Designing a minibinder against a DinB-like domain-containing protein from Acidobacteriota

Target sequence: MADIVPILEHLARARGGLLSAADAVSRSVWQTPPRSGAWSAAEVIAHLTMVEARITNGAAKLVSGAAPHVPRIKRLHLPVWLAEWRGFRAKTPIPLDPKLVGEKEAMLAGLRELRQRTLGLLEENRERELSAYRWPHPFLGSLDFYQWFRMIAHHEARHTKQILEIVETFQK

Starting binder sequence: QYYIKLFKKVINGDLSEEEKKELFYFLVEVIKELGGGEAESKEFLKSIKSMSPEELDEYIKYMFSNMAYMYYNYKYGIQ

Backbone model:
Amino acid sequence: MADIVPILEHLARARGGLLSAADAVSRSVWQTPPRSGAWSAAEVIAHLTMVEARITNGAAKLVSGAAPHVPRIKRLHLPVWLAEWRGFRAKTPIPLDPKLVGEKEAMLAGLRELRQRTLGLLEENRERELSAYRWPHPFLGSLDFYQWFRMIAHHEARHTKQILEIVETFQK
Amino acid sequence: QYYIKLFKKVINGDLSEEEKKELFYFLVEVIKELGGGEAESKEFLKSIKSMSPEELDEYIKYMFSNMAYMYYNYKYGIQ
Repeated sequence: MADIVPILEHLARARGGLLSAADAVSRSVWQTPPRSGAWSAAEVIAHLTMVEARITNGAAKLVSGAAPHVPRIKRLHLPVWLAEWRGFRAKTPIPLDPKLVGEKEAMLAGLRELRQRTLGLLEENRERELSAYRWPHPFLGSLDFYQWFRMIAHHEARHTKQILEIVETFQK
Repeated sequence: QYYIKLFKKVINGDLSEEEKKELFYFLVEVIKELGGGEAESKEFLKSIKSMSPEELDEYIKYMFSNMAYMYYNYKYGIQ
């Protein structure tokens, strides 16, 4: 039985920081990019929603079946905290769905509902040992079930810093 | 910066073998400096240190090939 408490605590800390940063972005600039070519706060939140949805939905499907075999050389992966490190500047491969960009309160409500599904998945499988379930991340390598959810927390913290920069830009 | 140019080449699959090694060892140094006490970072560094030169060259090659492949699949919806 894996201990999910540290993951739950990290997800909660990351979400607290994100919501605090998002609260600082007024409705009037929620969808306004801070500069040409940059994401608005709305687009950052939409991105976080899409990424967590892909991971949570994919993980749920995967753990309902047999664990796939992963060769030993492919099981080595970069540490997941690198998802938070802003020195790694590759563009996200996931295209932004413009239909997810909308009003601040509605988008944050959607993000909260998604997190409830994520937390539910972790709790529903609390009595299982899921480290054998492993699948590839485009930059970090093949992560196991628990590493994916630790990655979500780091990824969210990365984008919290981005939103805080947006806040600073509009407070000038 | 030089390493931002190398990261751009990752997604296109354009890294030379020399550039793959340069970027990989840059990432190793980042992990040493910023992840020093963290358990996953220690495990990664221990694993790299235990590899033969041939095993490490194979891993570096697969890592960057996989990044380019996965980036393309996620970006263009192939899969």

All structures and binding effects described here are predicted by computation, and none has been measured.

Is the I4Q/M70L/G77L variant of the binder worth pursuing for binding? Yes, it is predicted to bind better than the starting design, and it becomes the current lead. In helix 1, I4 makes no lasting contact, whereas Q4 hydrogen-bonds to the backbone of the target's R89, something an isoleucine side chain cannot do. In helix 5, L70 lies against the target's P136 and P138 just as methionine does. Position 77, in helix 6, has no consistent partner at this stage as either glycine or leucine. Elsewhere, the binder's Y3 and L23 reach the target's F88, and F7 reaches F139, while the binder's F26 leaves the target's W85. The new hydrogen bond may help, but this trial cannot separate the three substitutions.

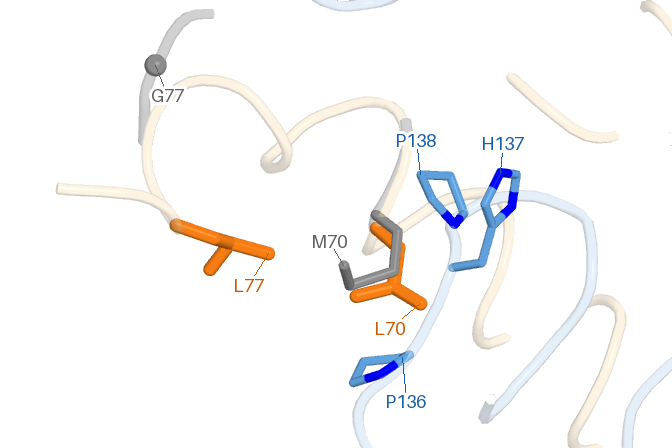
M70L and G77L near the target's P136, H137 and P138, with old side chains in gray, new ones in orange and target residues in blue. Throughout, dashed lines are the polar contacts of just the one model drawn; the discussion ignores those that don't recur across predictions.

How does V30D/M51W change affinity for the target? It is predicted to lower it sharply, so the current lead stays. In the lead, V30 in helix 2 rests against the target's W85, and the loop residue M51 against the target's L76. The variant cannot be placed reliably on the target, so its contacts are unknown. Aspartate may be costly to bury against a tryptophan ring, and a rigid indole may not fit where flexible methionine does. Either could be responsible.

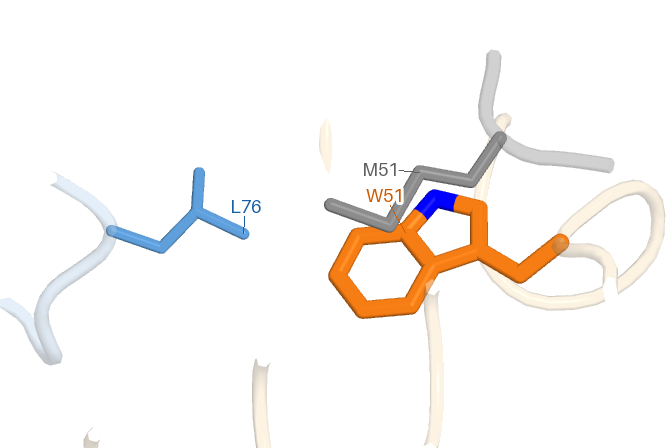
M51W beside the target's L76.

Is binding gained or reduced with G35M/E38L? Reduced, and greatly so in the prediction; neither substitution is kept. Both positions lie in the loop after helix 2, where G35 grazes the target's W81 and E38 leans against it. No dependable model of the variant complex emerges. Glycine permits backbone angles that other residues resist, so replacing it may distort the loop, although losing the polar glutamate could also matter.

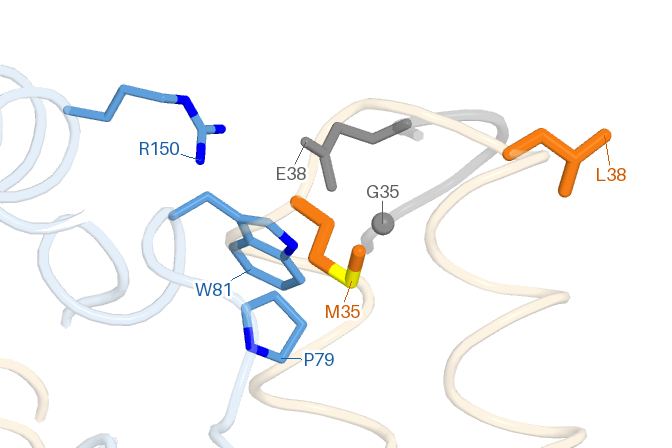
G35M and E38L with the target's P79, W81 and R150.

How, does L34K/I78L change binding to the target? It boosts predicted binding, and this variant takes over as the current lead. K34 in helix 2 preserves the leucine's contacts with the target's W81 and W85. Lysine can lay its hydrocarbon stem along an aromatic ring while its charged tip stays in water. In helix 6, I78 touches the target's R54, whereas L78 meets P138 and F139, plausibly better partners for a nonpolar side chain. The binder's L27 also reaches the target's F139, and F26 returns to W85, though the binder's Y71 gives up its contacts with the target's K91, P93 and F139. The credit belongs to the pair.

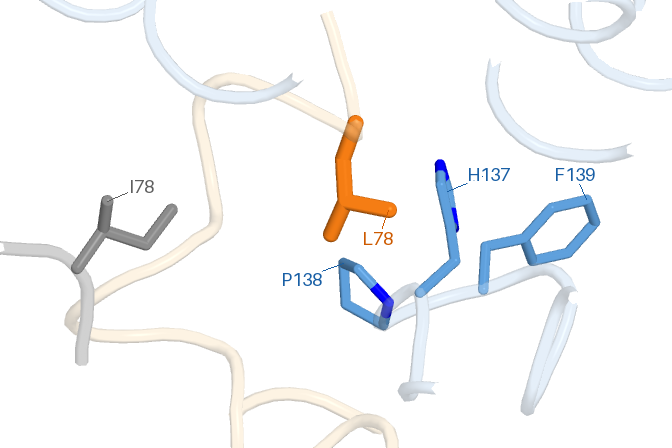
I78L next to the target's H137, P138 and F139.

Is complex formation with the target favored or disfavored by F44L/N66E? Favored, according to the model, and both substitutions pass into the current lead. F44 in helix 3 spans the target's L76, H77, L78 and P79, while the smaller L44 touches only L78. N66 in helix 5 hydrogen-bonds to the backbone of the target's H137, and E66 has no regular partner. These local losses do not explain the improvement. One possibility is that the smaller leucine lets its surroundings settle differently, since the binder's F24 now reaches the target's L76 and L78, and the binder's Y62 trades a hydrogen bond with the target's S142 for contact with I73.

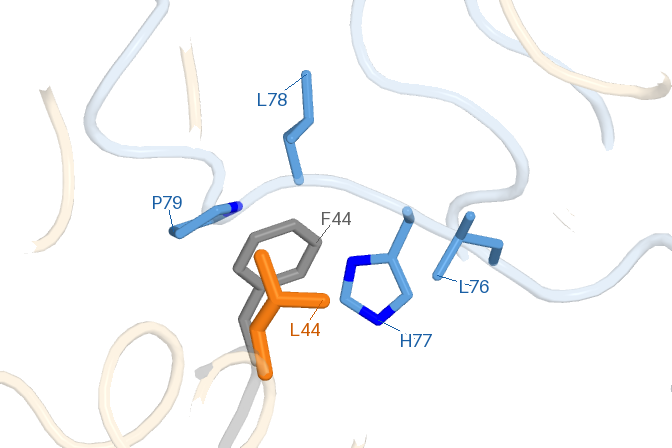
F44L alongside the target's L76, H77, L78 and P79.

Should K9R/E38D be considered a gain-of-binding variant? No, it is predicted to lose a great deal of binding and is set aside. Position 9 in helix 1 stays clear of the target as lysine or arginine. In the loop, E38 lies against the target's W81, whereas the shorter D38 hydrogen-bonds to it. Meanwhile, the binder's F24 loses the target's L76 and L78, and the binder's Y59 loses I73. Glutamate's extra length may let it cover the ring better, but K9R cannot be ruled out as a cause. A new hydrogen bond does not guarantee a better interface.

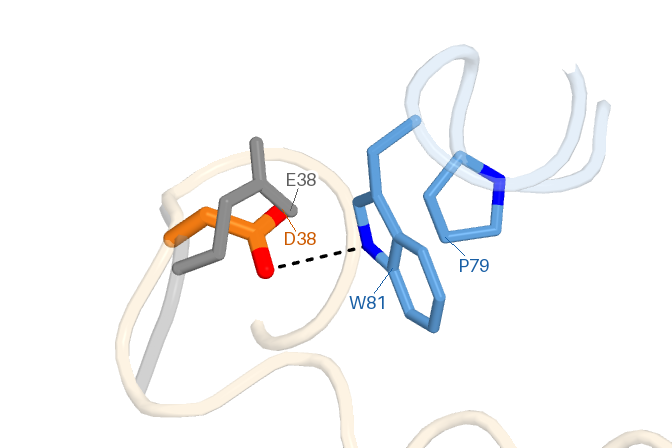
E38D near the target's P79 and W81.

Is the K34L/L77G variant worth pursuing for binding? No, it is expected to bind far worse, and the current lead stands. Both substitutions restore starting residues. In the lead, K34 lies against the target's W81 and W85, and L77 has by now settled against the target's V51, H137 and W148. The variant's position on the target is too uncertain to read. Glycine would leave that largely nonpolar patch uncovered and could loosen helix 6, though losing the lysine may contribute too.

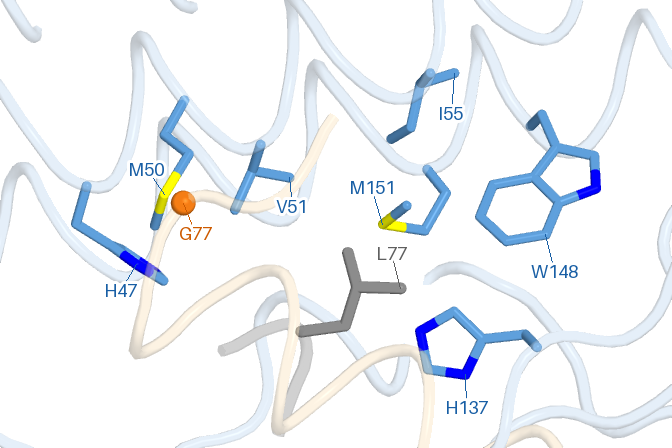
L77G among target residues including V51, H137 and W148.

How does G35N/E58Y change affinity for the target? It probably lowers it by a wide margin, and the variant is dropped. In the lead, the loop residue G35 only brushes the target's W81, and E58 in helix 4 only brushes the target's I73. The variant yields no trustworthy complex, and such faint contacts hardly explain why. Both variants that replace G35 fare badly, which suggests that the loop needs glycine's small size or flexibility, but each carries another substitution.

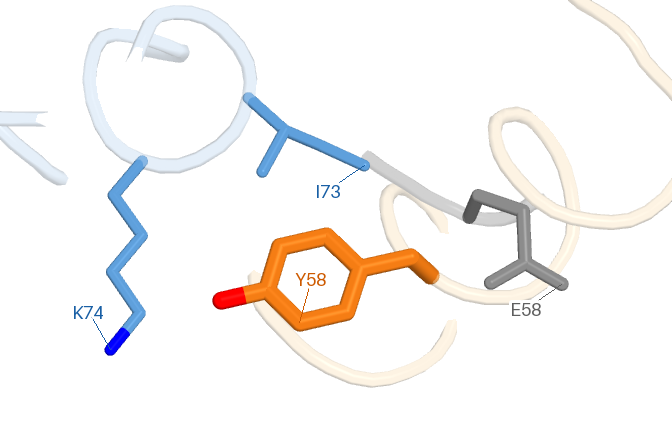
E58Y close to the target's I73 and K74.

Is binding gained or reduced with F7W/I11Q/Y76R? Predicted binding is heavily reduced, so the current lead is retained. In helix 1, W7 keeps the phenylalanine's contacts with the target's F88 and F139. Unlike I11, Q11 engages the target, touching F139 and hydrogen-bonding to the backbone of K91. The larger change is in helix 6, where Y76 nestles among the target's W39, H47, M50, I94 and L96, hydrogen-bonds to the backbone of P95, and bonds through its own backbone to H47. R76 holds none of these contacts, and the binder shifts on the target. A pocket suited to an aromatic ring with a polar tip is likely a poor home for a flexible, charged arginine.

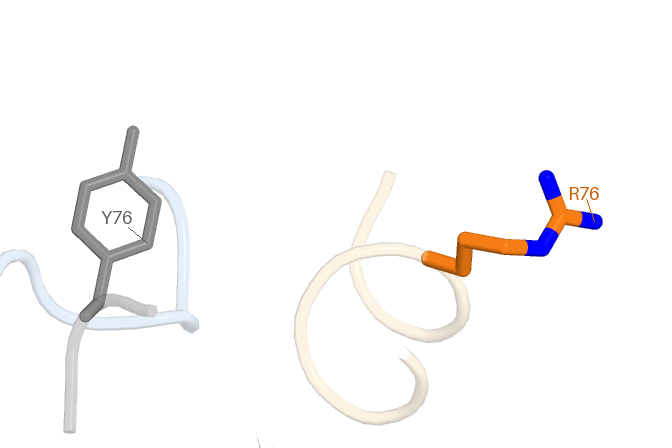
Y76R, with no target residue near enough to be drawn.

What, briefly, does Q4I/K34L do to binding? It severely erodes predicted binding and is not carried forward. I4 still touches the target's F88 but cannot make the glutamine's hydrogen bond to the backbone of R89. L34 keeps the target's W81 but loses W85. The binder's L23 and F24 also lose their target contacts. Both variants that restore L34 fare poorly, consistent with a preference for lysine over leucine here, although neither tests it alone.

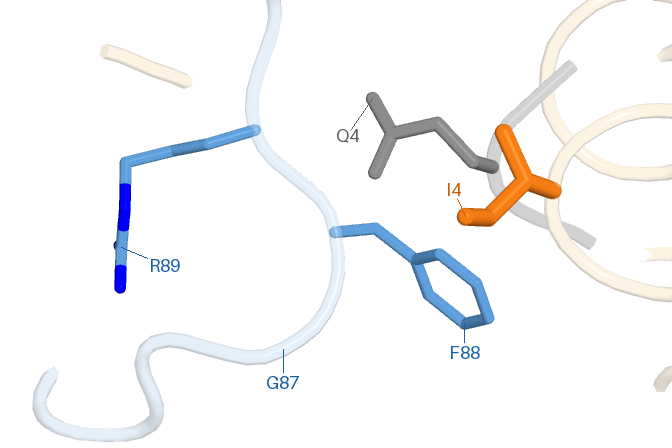
Q4I with the target's G87, F88 and R89.

Is complex formation favored or disfavored by L27I/M63A? Strongly disfavored in the prediction, which leaves the current lead in place. In helix 2, I27 retains the leucine's contacts with the target's L78 and F139 and adds F88. The loop residue M63 reaches the target's L76, L78 and G141, while A63 reaches none of them, and the binder's F24 also slips off the target's L76. Removing methionine's long nonpolar side chain seems the likelier cause, though isoleucine's branching near the backbone may also suit the helix less well.

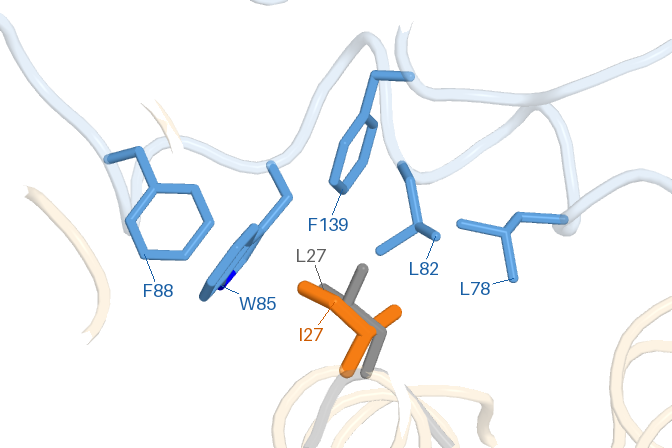
L27I amid the target's L78, L82, W85, F88 and F139.

Should L27M/F64L be considered a gain-of-binding variant? No, its computed binding is much weaker, and it is discarded. M27 keeps the target's F139 but exchanges L78 for L82 and W85. In the loop, F64 lies against the target's F139, a contact that L64 does not sustain. The hydrogen bond from the binder's Q4 and the contacts of F24 disappear as well. Both substitutions are nonpolar, so the result suggests that shape and reach matter here as well as hydrophobicity.

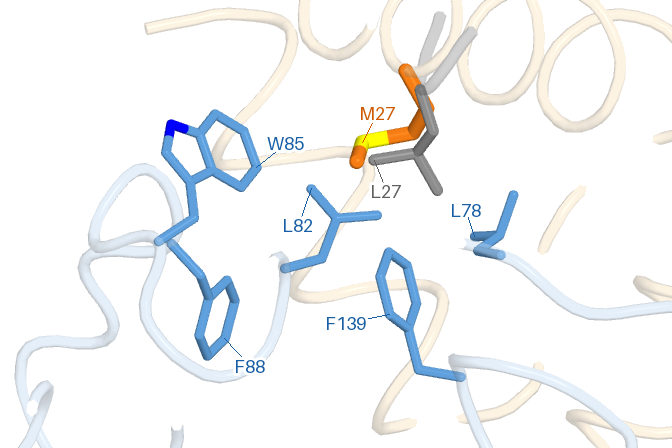
L27M surrounded by the target's L78, L82, W85, F88 and F139.

Is the F7I/Y76R variant worth pursuing for binding? No, it is modeled as binding far worse, and the current lead holds. I7 keeps the target's F88 but loses F139. R76 again abandons the tyrosine's pocket, the binder again shifts, and the binder's Y3, Q4 and L23 come away from the target's F88. Seeing the same pattern with different accompanying substitutions points to Y76R as the probable main cause, without showing that F7I is harmless.

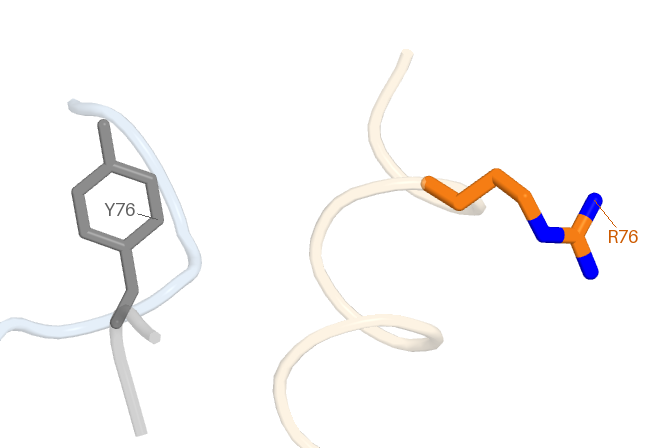
Y76R, shown without target residues because none lies close enough.

How does E58A/F64Y change affinity for the target? It probably lowers it, though less drastically than the preceding variant, and neither substitution is adopted. A58 sits against the target's I73, which glutamate only skims. Y64 makes just glancing contact with the target's L78 and F139, where phenylalanine rests properly against F139, and the binder's L44 loses the target's L78. The added hydroxyl may be awkward in these nonpolar surroundings. Together with F64L, this hints that position 64 prefers a plain aromatic ring.

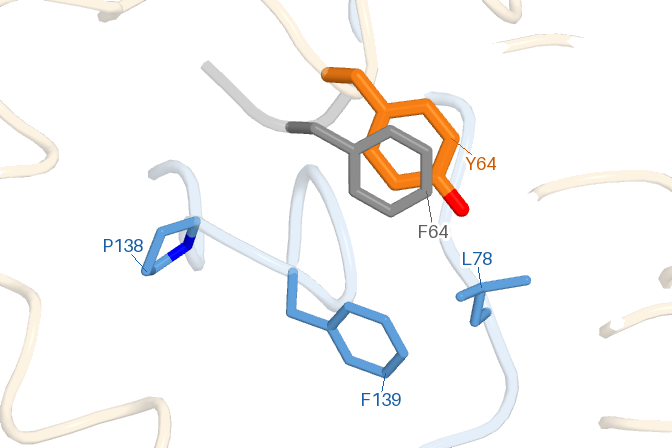
F64Y by the target's L78, P138 and F139.

Is binding gained or reduced with F7Y/K34Y/Y74H? Neither; predicted binding is about the same, so the current lead is unchanged. Y7 keeps the target's F88 and F139 and adds A90. Y34 holds the target's W81 but not W85. In helix 6, Y74 rests on the target's P138, while the smaller H74 only just reaches P138 and R54. Each substitution may be tolerated, or gains and losses may cancel.

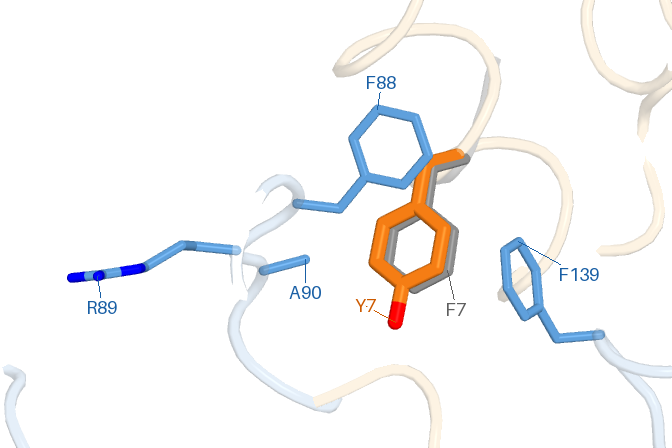
F7Y near the target's F88, R89, A90 and F139.

The best design overall is the lead from the fifth trial, carrying I4Q/L34K/F44L/N66E/M70L/G77L/I78L. It is predicted to bind far better than the starting design, and its interface is modeled with confidence.

Final binder sequence: QYYQKLFKKVINGDLSEEEKKELFYFLVEVIKEKGGGEAESKELLKSIKSMSPEELDEYIKYMFSEMAYLYYNYKYLLQ

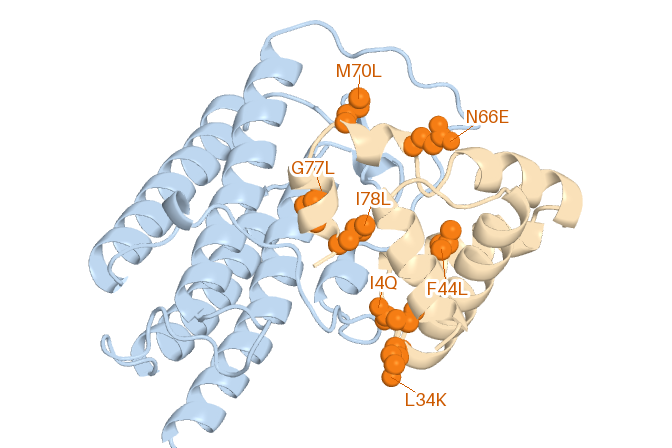
The whole final complex, with the target in pale blue, the binder in pale orange and side chains that differ from the start as orange spheres.

The predictions favor a binder that covers this target's exposed nonpolar residues with closely fitting side chains. At one end, they favor tyrosine at binder position 76 for the pocket formed by the target's W39, H47, M50, I94 and L96, with leucine at 77 against V51, H137 and W148. The target's F88 and F139 suit phenylalanine, or perhaps tyrosine, at binder position 7, and F139 is also covered by the binder's L27, F64 and L78. The target's L76 and L78 take nonpolar side chains such as the binder's F24 and M63, with L44 also on L78. The target's W81 and W85 are covered between them by the binder's V30, I31, K34 and E38.

Polar contacts complete the modeled interface. The binder's Q4 bonds to the backbone of the target's R89, and the binder's S41 to W81. The binder's E40, never varied here, bonds to the target's H77 and V80 backbone and forms a salt bridge with R150.

The predictions argue most consistently against arginine at binder position 76 and against replacing G35, E38, L27 or F64. They also caution against leucine at 34, a charge at 30, and stripping back the side chains at 63 or 77. Because every trial combines substitutions, each of these preferences remains an inference.